The starting design is an 85-residue helical minibinder, modelled against the 25S rRNA (uridine-N(3))-methyltransferase BMT5-like domain-containing protein from Mesangiospermae. All structures and outcomes here are model predictions, not experimental results.

Target sequence: MGNQEEYQETETESNSSDDEEDEEPEKWKKHYSSKHRMLLVGEGDFSFSVSLARAFGSACNLVSTTVDTQDNIAKKYSNGVRNVRELEEKGGLVFYGVDAEEMSEHFFLRTQRFDRIVYNFPHVGFLFPEASYCQIQLNKRLIKGYLSNAKVLLKQDKGEIHVTHKEGDPYDKWDLVKKAEKIGLGLHEIVPFSRRDYPGYENKRAHGSQSDAPFPLGVSSTYKFKPNHSSKFK

Starting binder: MSDEKRAFILELIREDIKEKFEDGDLSEEVADMLLEVVNELIKAYRNGEATKERVEELLDKLRAINGKNKEVRLKLVEHAEEILR

Computed backbone of the complex, before any changes:
Amino acid sequence: MGNQEEYQETETESNSSDDEEDEEPEKWKKHYSSKHRMLLVGEGDFSFSVSLARAFGSACNLVSTTVDTQDNIAKKYSNGVRNVRELEEKGGLVFYGVDAEEMSEHFFLRTQRFDRIVYNFPHVGFLFPEASYCQIQLNKRLIKGYLSNAKVLLKQDKGEIHVTHKEGDPYDKWDLVKKAEKIGLGLHEIVPFSRRDYPGYENKRAHGSQSDAPFPLGVSSTYKFKPNHSSKFK
Amino acid sequence: MSDEKRAFILELIREDIKEKFEDGDLSEEVADMLLEVVNELIKAYRNGEATKERVEELLDKLRAINGKNKEVRLKLVEHAEEILR
Repeated sequence: MGNQEEYQETETESNSSDDEEDEEPEKWKKHYSSKHRMLLVGEGDFSFSVSLARAFGSACNLVSTTVDTQDNIAKKYSNGVRNVRELEEKGGLVFYGVDAEEMSEHFFLRTQRFDRIVYNFPHVGFLFPEASYCQIQLNKRLIKGYLSNAKVLLKQDKGEIHVTHKEGDPYDKWDLVKKAEKIGLGLHEIVPFSRRDYPGYENKRAHGSQSDAPFPLGVSSTYKFKPNHSSKFK
Repeated sequence: MSDEKRAFILELIREDIKEKFEDGDLSEEVADMLLEVVNELIKAYRNGEATKERVEELLDKLRAINGKNKEVRLKLVEHAEEILR
């Protein structure tokens, strides 16, 4: 009495090669998984992206962007070119000249949807004193533009938009949470930020003659936003 | 400061006026009067028409705006004056 019917199922070995992908265990670095499709916005020397890539052992799910041209990255940062090379070698994508206030129209990014969109310490540059009206209004405009564009690029179900932001005067005046709410994004969580969670991350000024110099972090937090269900009609 | 940069910063004041109205910190009437003058200032700087006399005329209009929300209104006027001086 035949058991030969089971033999036919083993003939499809060619399909198993397509099913072997992703046998690597999921790796976590703080809020971020190696399985997350991630957009990293406003990178300076790309050291934050590299920190994640090293923790995951891969950058295949990382899309890293900067407002700077490729030439400017080489001029502004001692480690910028090396960091980009490492990201690309680990399978990451790097895009230059990407304005956070317009990025949802970018030819590649517009075709993508992300699990995590992250902008650490957004800042327009040092045009006026940090506490001045004009400087605060410029930074508020950047936040509004970033959040609006990030919302378009976000996966709706479990996607999160993250902003790491300084606490206290004058940074409280940027009205981050209120601006997010007006855009239809709800604050999900605030977590204290520590650079120690991201070995190799260097918080660069990114602007002016000292663009490669660090800046004080002070007290800072990662603000995590999700789309509001009611915002479907806003 | 260049005329282009002045116009750009005046656009930030325009956005602030709209936000203050949306937040209920300015009446519609006061917001509309402020916006009319700020729009004329932006136009003057962008079109190369921002003579000293024209700018002072528009600043005088801005100072003459009256109505509710005096503290918010005067603070916005002060910001415009600081940019244009």

The binder rests mainly on helix 1, whose F8, I9, L12 and I13 cover a patch formed by target F128, Y133, Q137, L138 and R141. Binder D16 hydrogen-bonds to target Y133, while binder E15, E19, E22 and D23 form salt bridges with a basic stretch comprising target K140, R141, K178, K179 and K182. From helix 4, binder H79 and I83 lean on target Y133 and C134, respectively.

## Trial 1: H79D

H79D leaves predicted affinity greatly diminished versus the starting design. The helix 4 histidine lies against target Y133, but with aspartate the binder cannot be placed reliably. A negative charge may be poorly tolerated beside that aromatic ring.

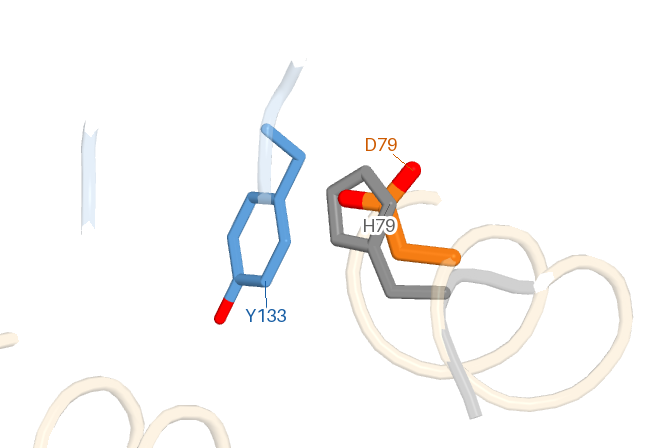
Binder H79D beside target Y133, with the old side chain gray, the new one orange and the target residue blue. Each close-up shows one of several predicted models, with close polar atoms joined by dashes; the text goes by what most predictions agree on, which may be fewer bonds.

## Trial 2: I13L

Against the running best, I13L gives stronger predicted binding and is carried forward. Both side chains reach target Y133 from helix 1, so leucine may simply fit the ring better. Elsewhere, binder M1, I9 and E19 gain packing against target F128, C134 and K182, respectively, although salt bridges to target R141 and K140 are lost.

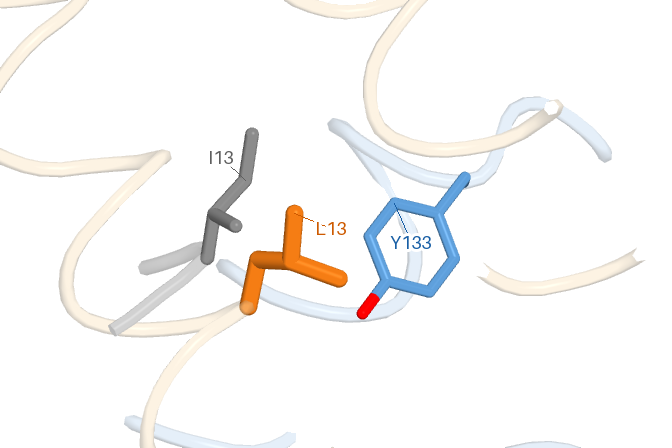
Binder I13L beside target Y133.

## Trial 3: M33K

The model suggests that M33K leaves affinity higher than before, so it joins I13L. Neither methionine nor lysine at this helix 2 position holds a consistent contact with the target, and the interface does not explain the gain.

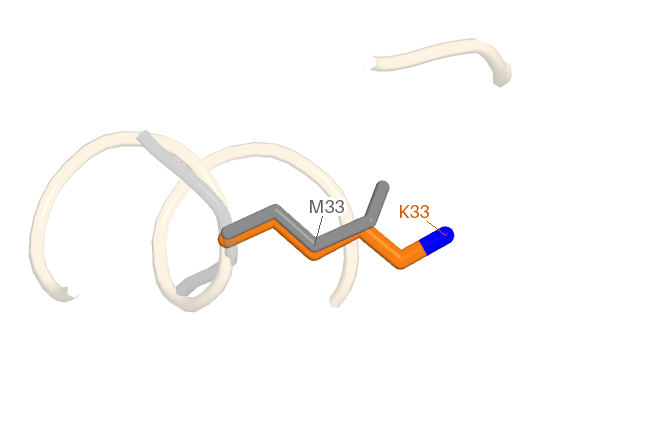
Binder M33K, with no target residue near enough to draw.

## Trial 4: L12F

With the running best as the baseline, L12F sharply lowers predicted affinity. The helix 1 leucine nestles against target Q137, L138 and R141. Phenylalanine loses R141, and neighbouring binder F8 comes away from target L138 and R141, suggesting that the larger ring crowds the patch.

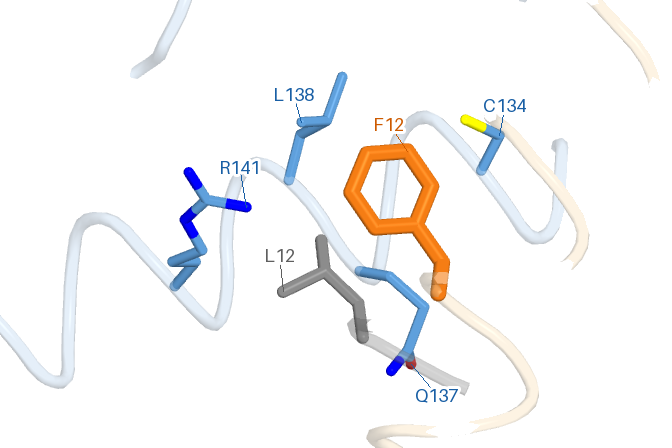
Binder L12F among target C134, Q137, L138 and R141.

## Trial 5: D16V

With D16V, computed affinity is greatly diminished versus the running best. Valine sits against target Y133 and Q137 but cannot make aspartate's hydrogen bond to the tyrosine, and binder L13 loses that ring too. Salt bridges to target R141 and K140 return, yet apparently cannot replace a bond that helps position helix 1.

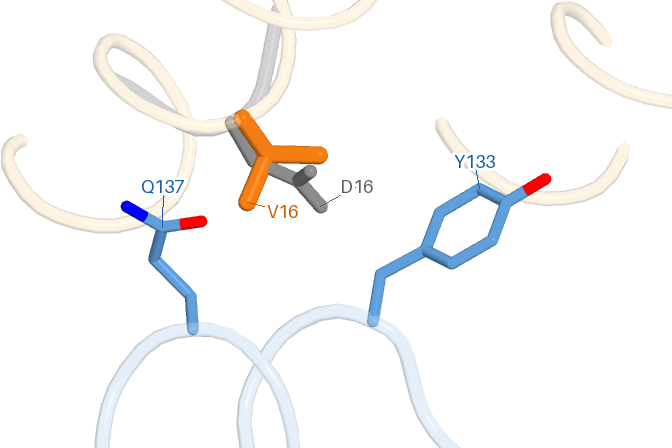
Binder D16V near target Y133 and Q137, with the old binder laid onto the new pose.

## Trial 6: H79Q

Compared with the running best, H79Q is predicted to bind more weakly. Glutamine touches target Y133 just as histidine does, so the contacts offer no clear reason for the drop.

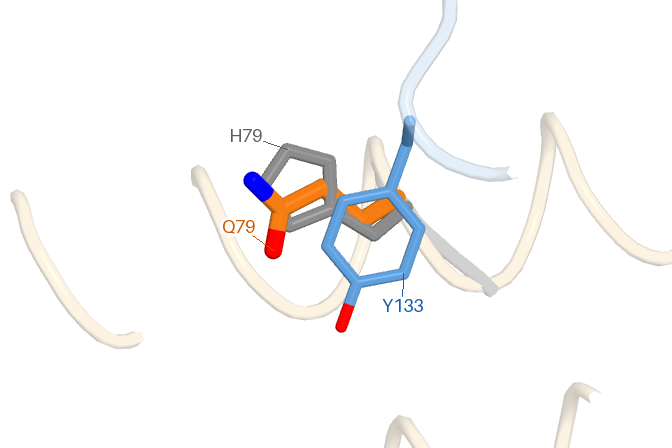
Binder H79Q next to target Y133.

## Trial 7: E19Y

The model suggests that E19Y leaves affinity lower than before. The helix 1 glutamate pairs with target K179 and rests against K182. Tyrosine lies along target K178 and K182 but forms no salt bridge, so these lysines probably favor an opposite charge over extra bulk.

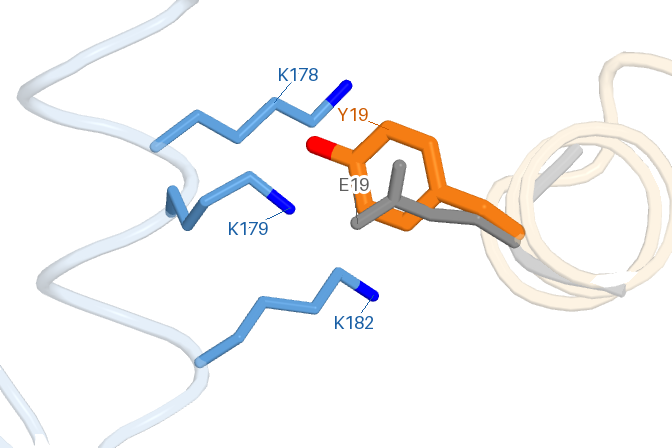
Binder E19Y facing target K178, K179 and K182.

## Trial 8: I9G

Taking the running best as the baseline, I9G greatly raises predicted affinity, and it is kept alongside I13L/M33K. The helix 1 isoleucine contacts target F128 and C134, whereas glycine only grazes C134. Binder K5 and F8 now settle against target F128, and K5 hydrogen-bonds to the backbone of target L127.

Some contacts go, including binder M1 on target F128 and the salt bridge from binder D23 to target K178. Glycine usually costs helix stability, but here removing the side chain plausibly lets its neighbours reach the target loop.

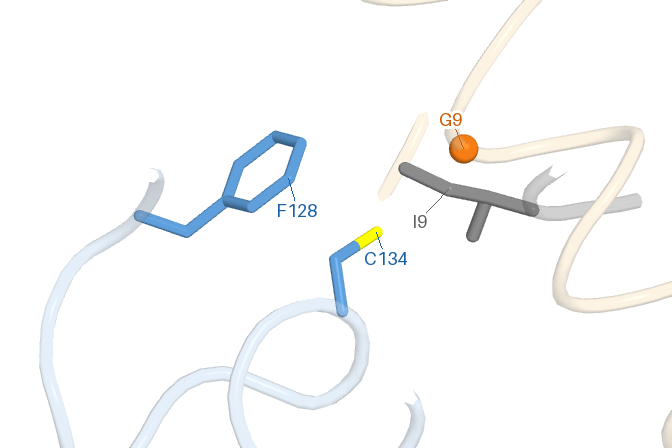
Binder I9G near target F128 and C134.

## Trial 9: L12F with G9 in place

With L12F on this background, modelled affinity is greatly diminished versus the running best. Phenylalanine keeps target Q137 and L138 and trades C134 for R141. Binder K5 loses its hold on the target loop, and binder E15 loses its salt bridge to target R141. The ring seems too bulky in either setting.

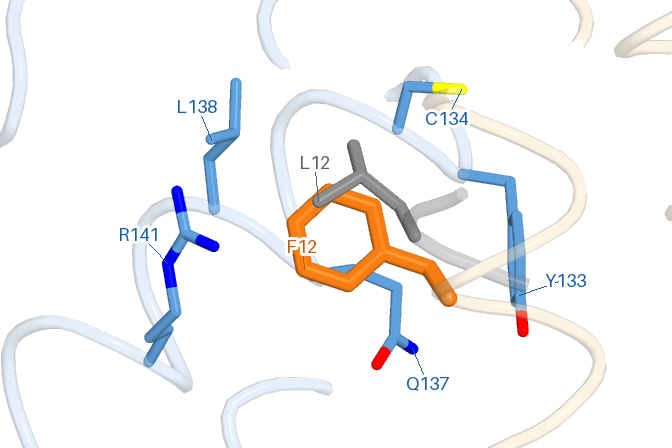
Binder L12F among target Y133, C134, Q137, L138 and R141.

## Trial 10: D16K

Against the running best, D16K gives far weaker predicted binding. Lysine gives up the hydrogen bond to target Y133 and the packing on Y133 and Q137, and puts a positive charge near target K140. Repulsion probably adds to the cost, but the missing hydrogen bond is what this replacement shares with valine.

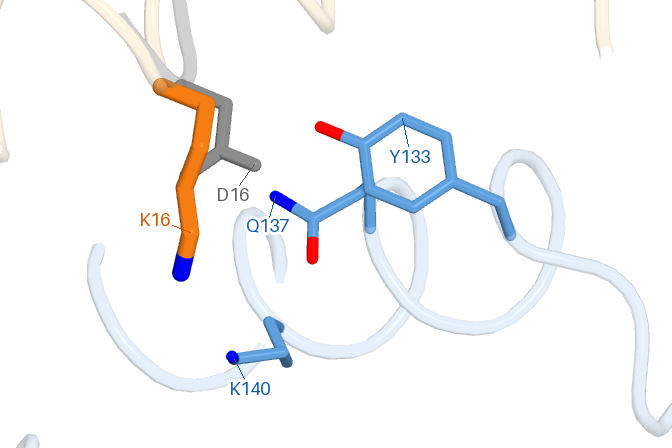
Binder D16K near target Y133, Q137 and K140.

## Trial 11: H79S

The model suggests that H79S leaves affinity about where it was, and the running best keeps histidine. Serine still touches target Y133, and binder E82 gains packing on that tyrosine, perhaps compensating for the smaller side chain. A ring therefore seems dispensable at binder position 79, at least on this background.

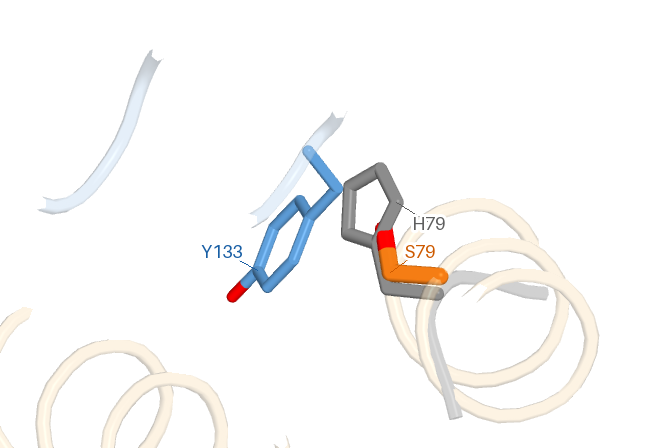
Binder H79S beside target Y133.

## Trial 12: I83M

Relative to the running best, I83M lowers expected affinity. Methionine retains isoleucine's contacts with target Y133 and C134, but neighbouring binder E82 loses its hydrogen bond to the backbone of target Y133. The compact, branched isoleucine may seat the end of helix 4 better.

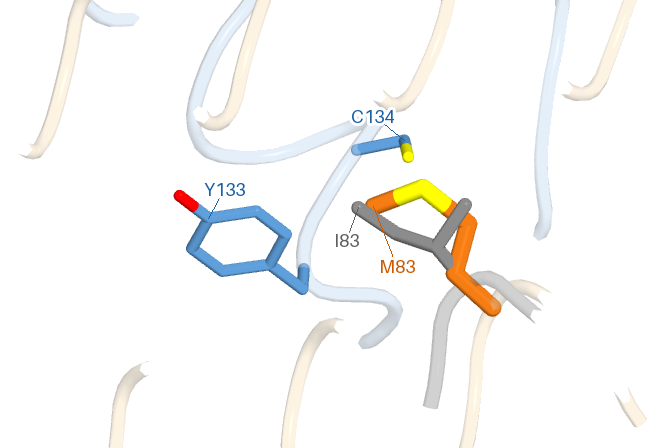
Binder I83M against target Y133 and C134.

## Trial 13: D25S

With D25S, predicted affinity is diminished versus the running best. This binder loop position has no lasting contact with the target as either aspartate or serine, which leaves the loss unexplained.

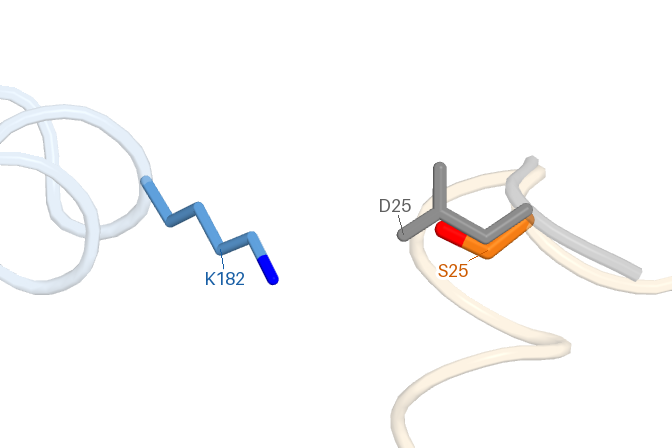
Binder D25S with target K182.

## Trial 14: I83W

Compared with the running best, I83W is modelled as a far weaker binder. Tryptophan keeps target C134 but contacts F128 in place of Y133. Binder K5 and E82 both lose their hydrogen bonds to the target backbone, suggesting that the large ring unsettles both contacting helices.

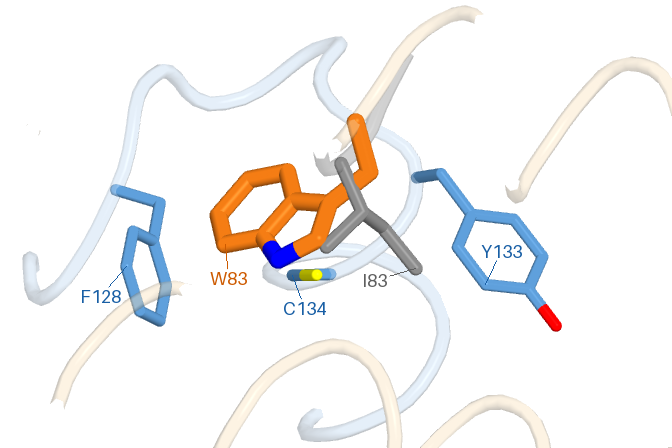
Binder I83W among target F128, Y133 and C134.

## Trial 15: E82L

The model suggests that E82L leaves affinity lower than before. The helix 4 glutamate hydrogen-bonds to the backbone of target Y133, while leucine finds no regular partner. Loss of that bond, also seen with both replacements of binder I83, is the likely cause.

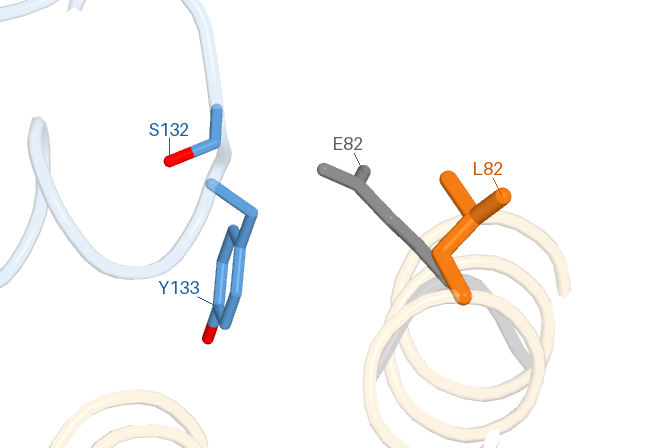
Binder E82L near target S132 and Y133.

## What the target wants

The best design overall carries I9G/I13L/M33K and ranks far above the start in predicted binding.

Final binder: MSDEKRAFGLELLREDIKEKFEDGDLSEEVADKLLEVVNELIKAYRNGEATKERVEELLDKLRAINGKNKEVRLKLVEHAEEILR

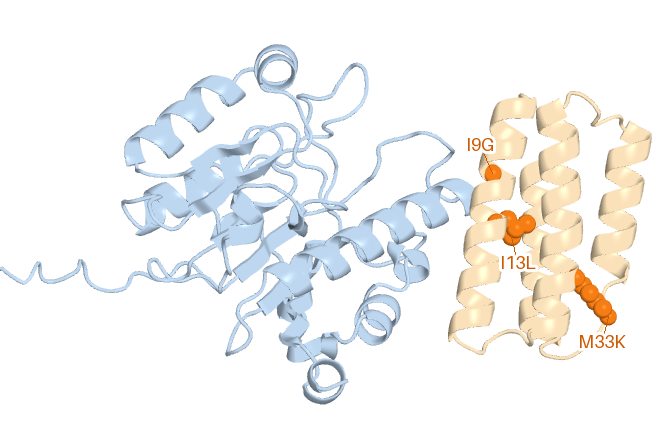
The final complex, with the target pale blue, the binder pale orange and the changed positions I9G/I13L/M33K as orange spheres.

The predictions favor a binder that surrounds target Y133, with leucine at position 13, a hydrogen-bonding aspartate at 16, glutamate at 82 reaching the backbone, and isoleucine at 83. Histidine or serine suits binder position 79. On helix 1, they favor leucine at 12 against target C134, Q137 and L138, and glycine at 9, which appears to let binder K5 and F8 reach target F128. Acidic binder E15, E19 and D23 complement target R141, K179 and K182, though only E19 is tested by replacement. Lysine at binder position 33 and aspartate at 25 are preferred for reasons the contacts do not show.

The binder replacements they disfavor are bulky aromatics at 12 or 83, methionine at 83, aspartate or glutamine at 79, and those that give up the polar interactions at 16, 19 or 82.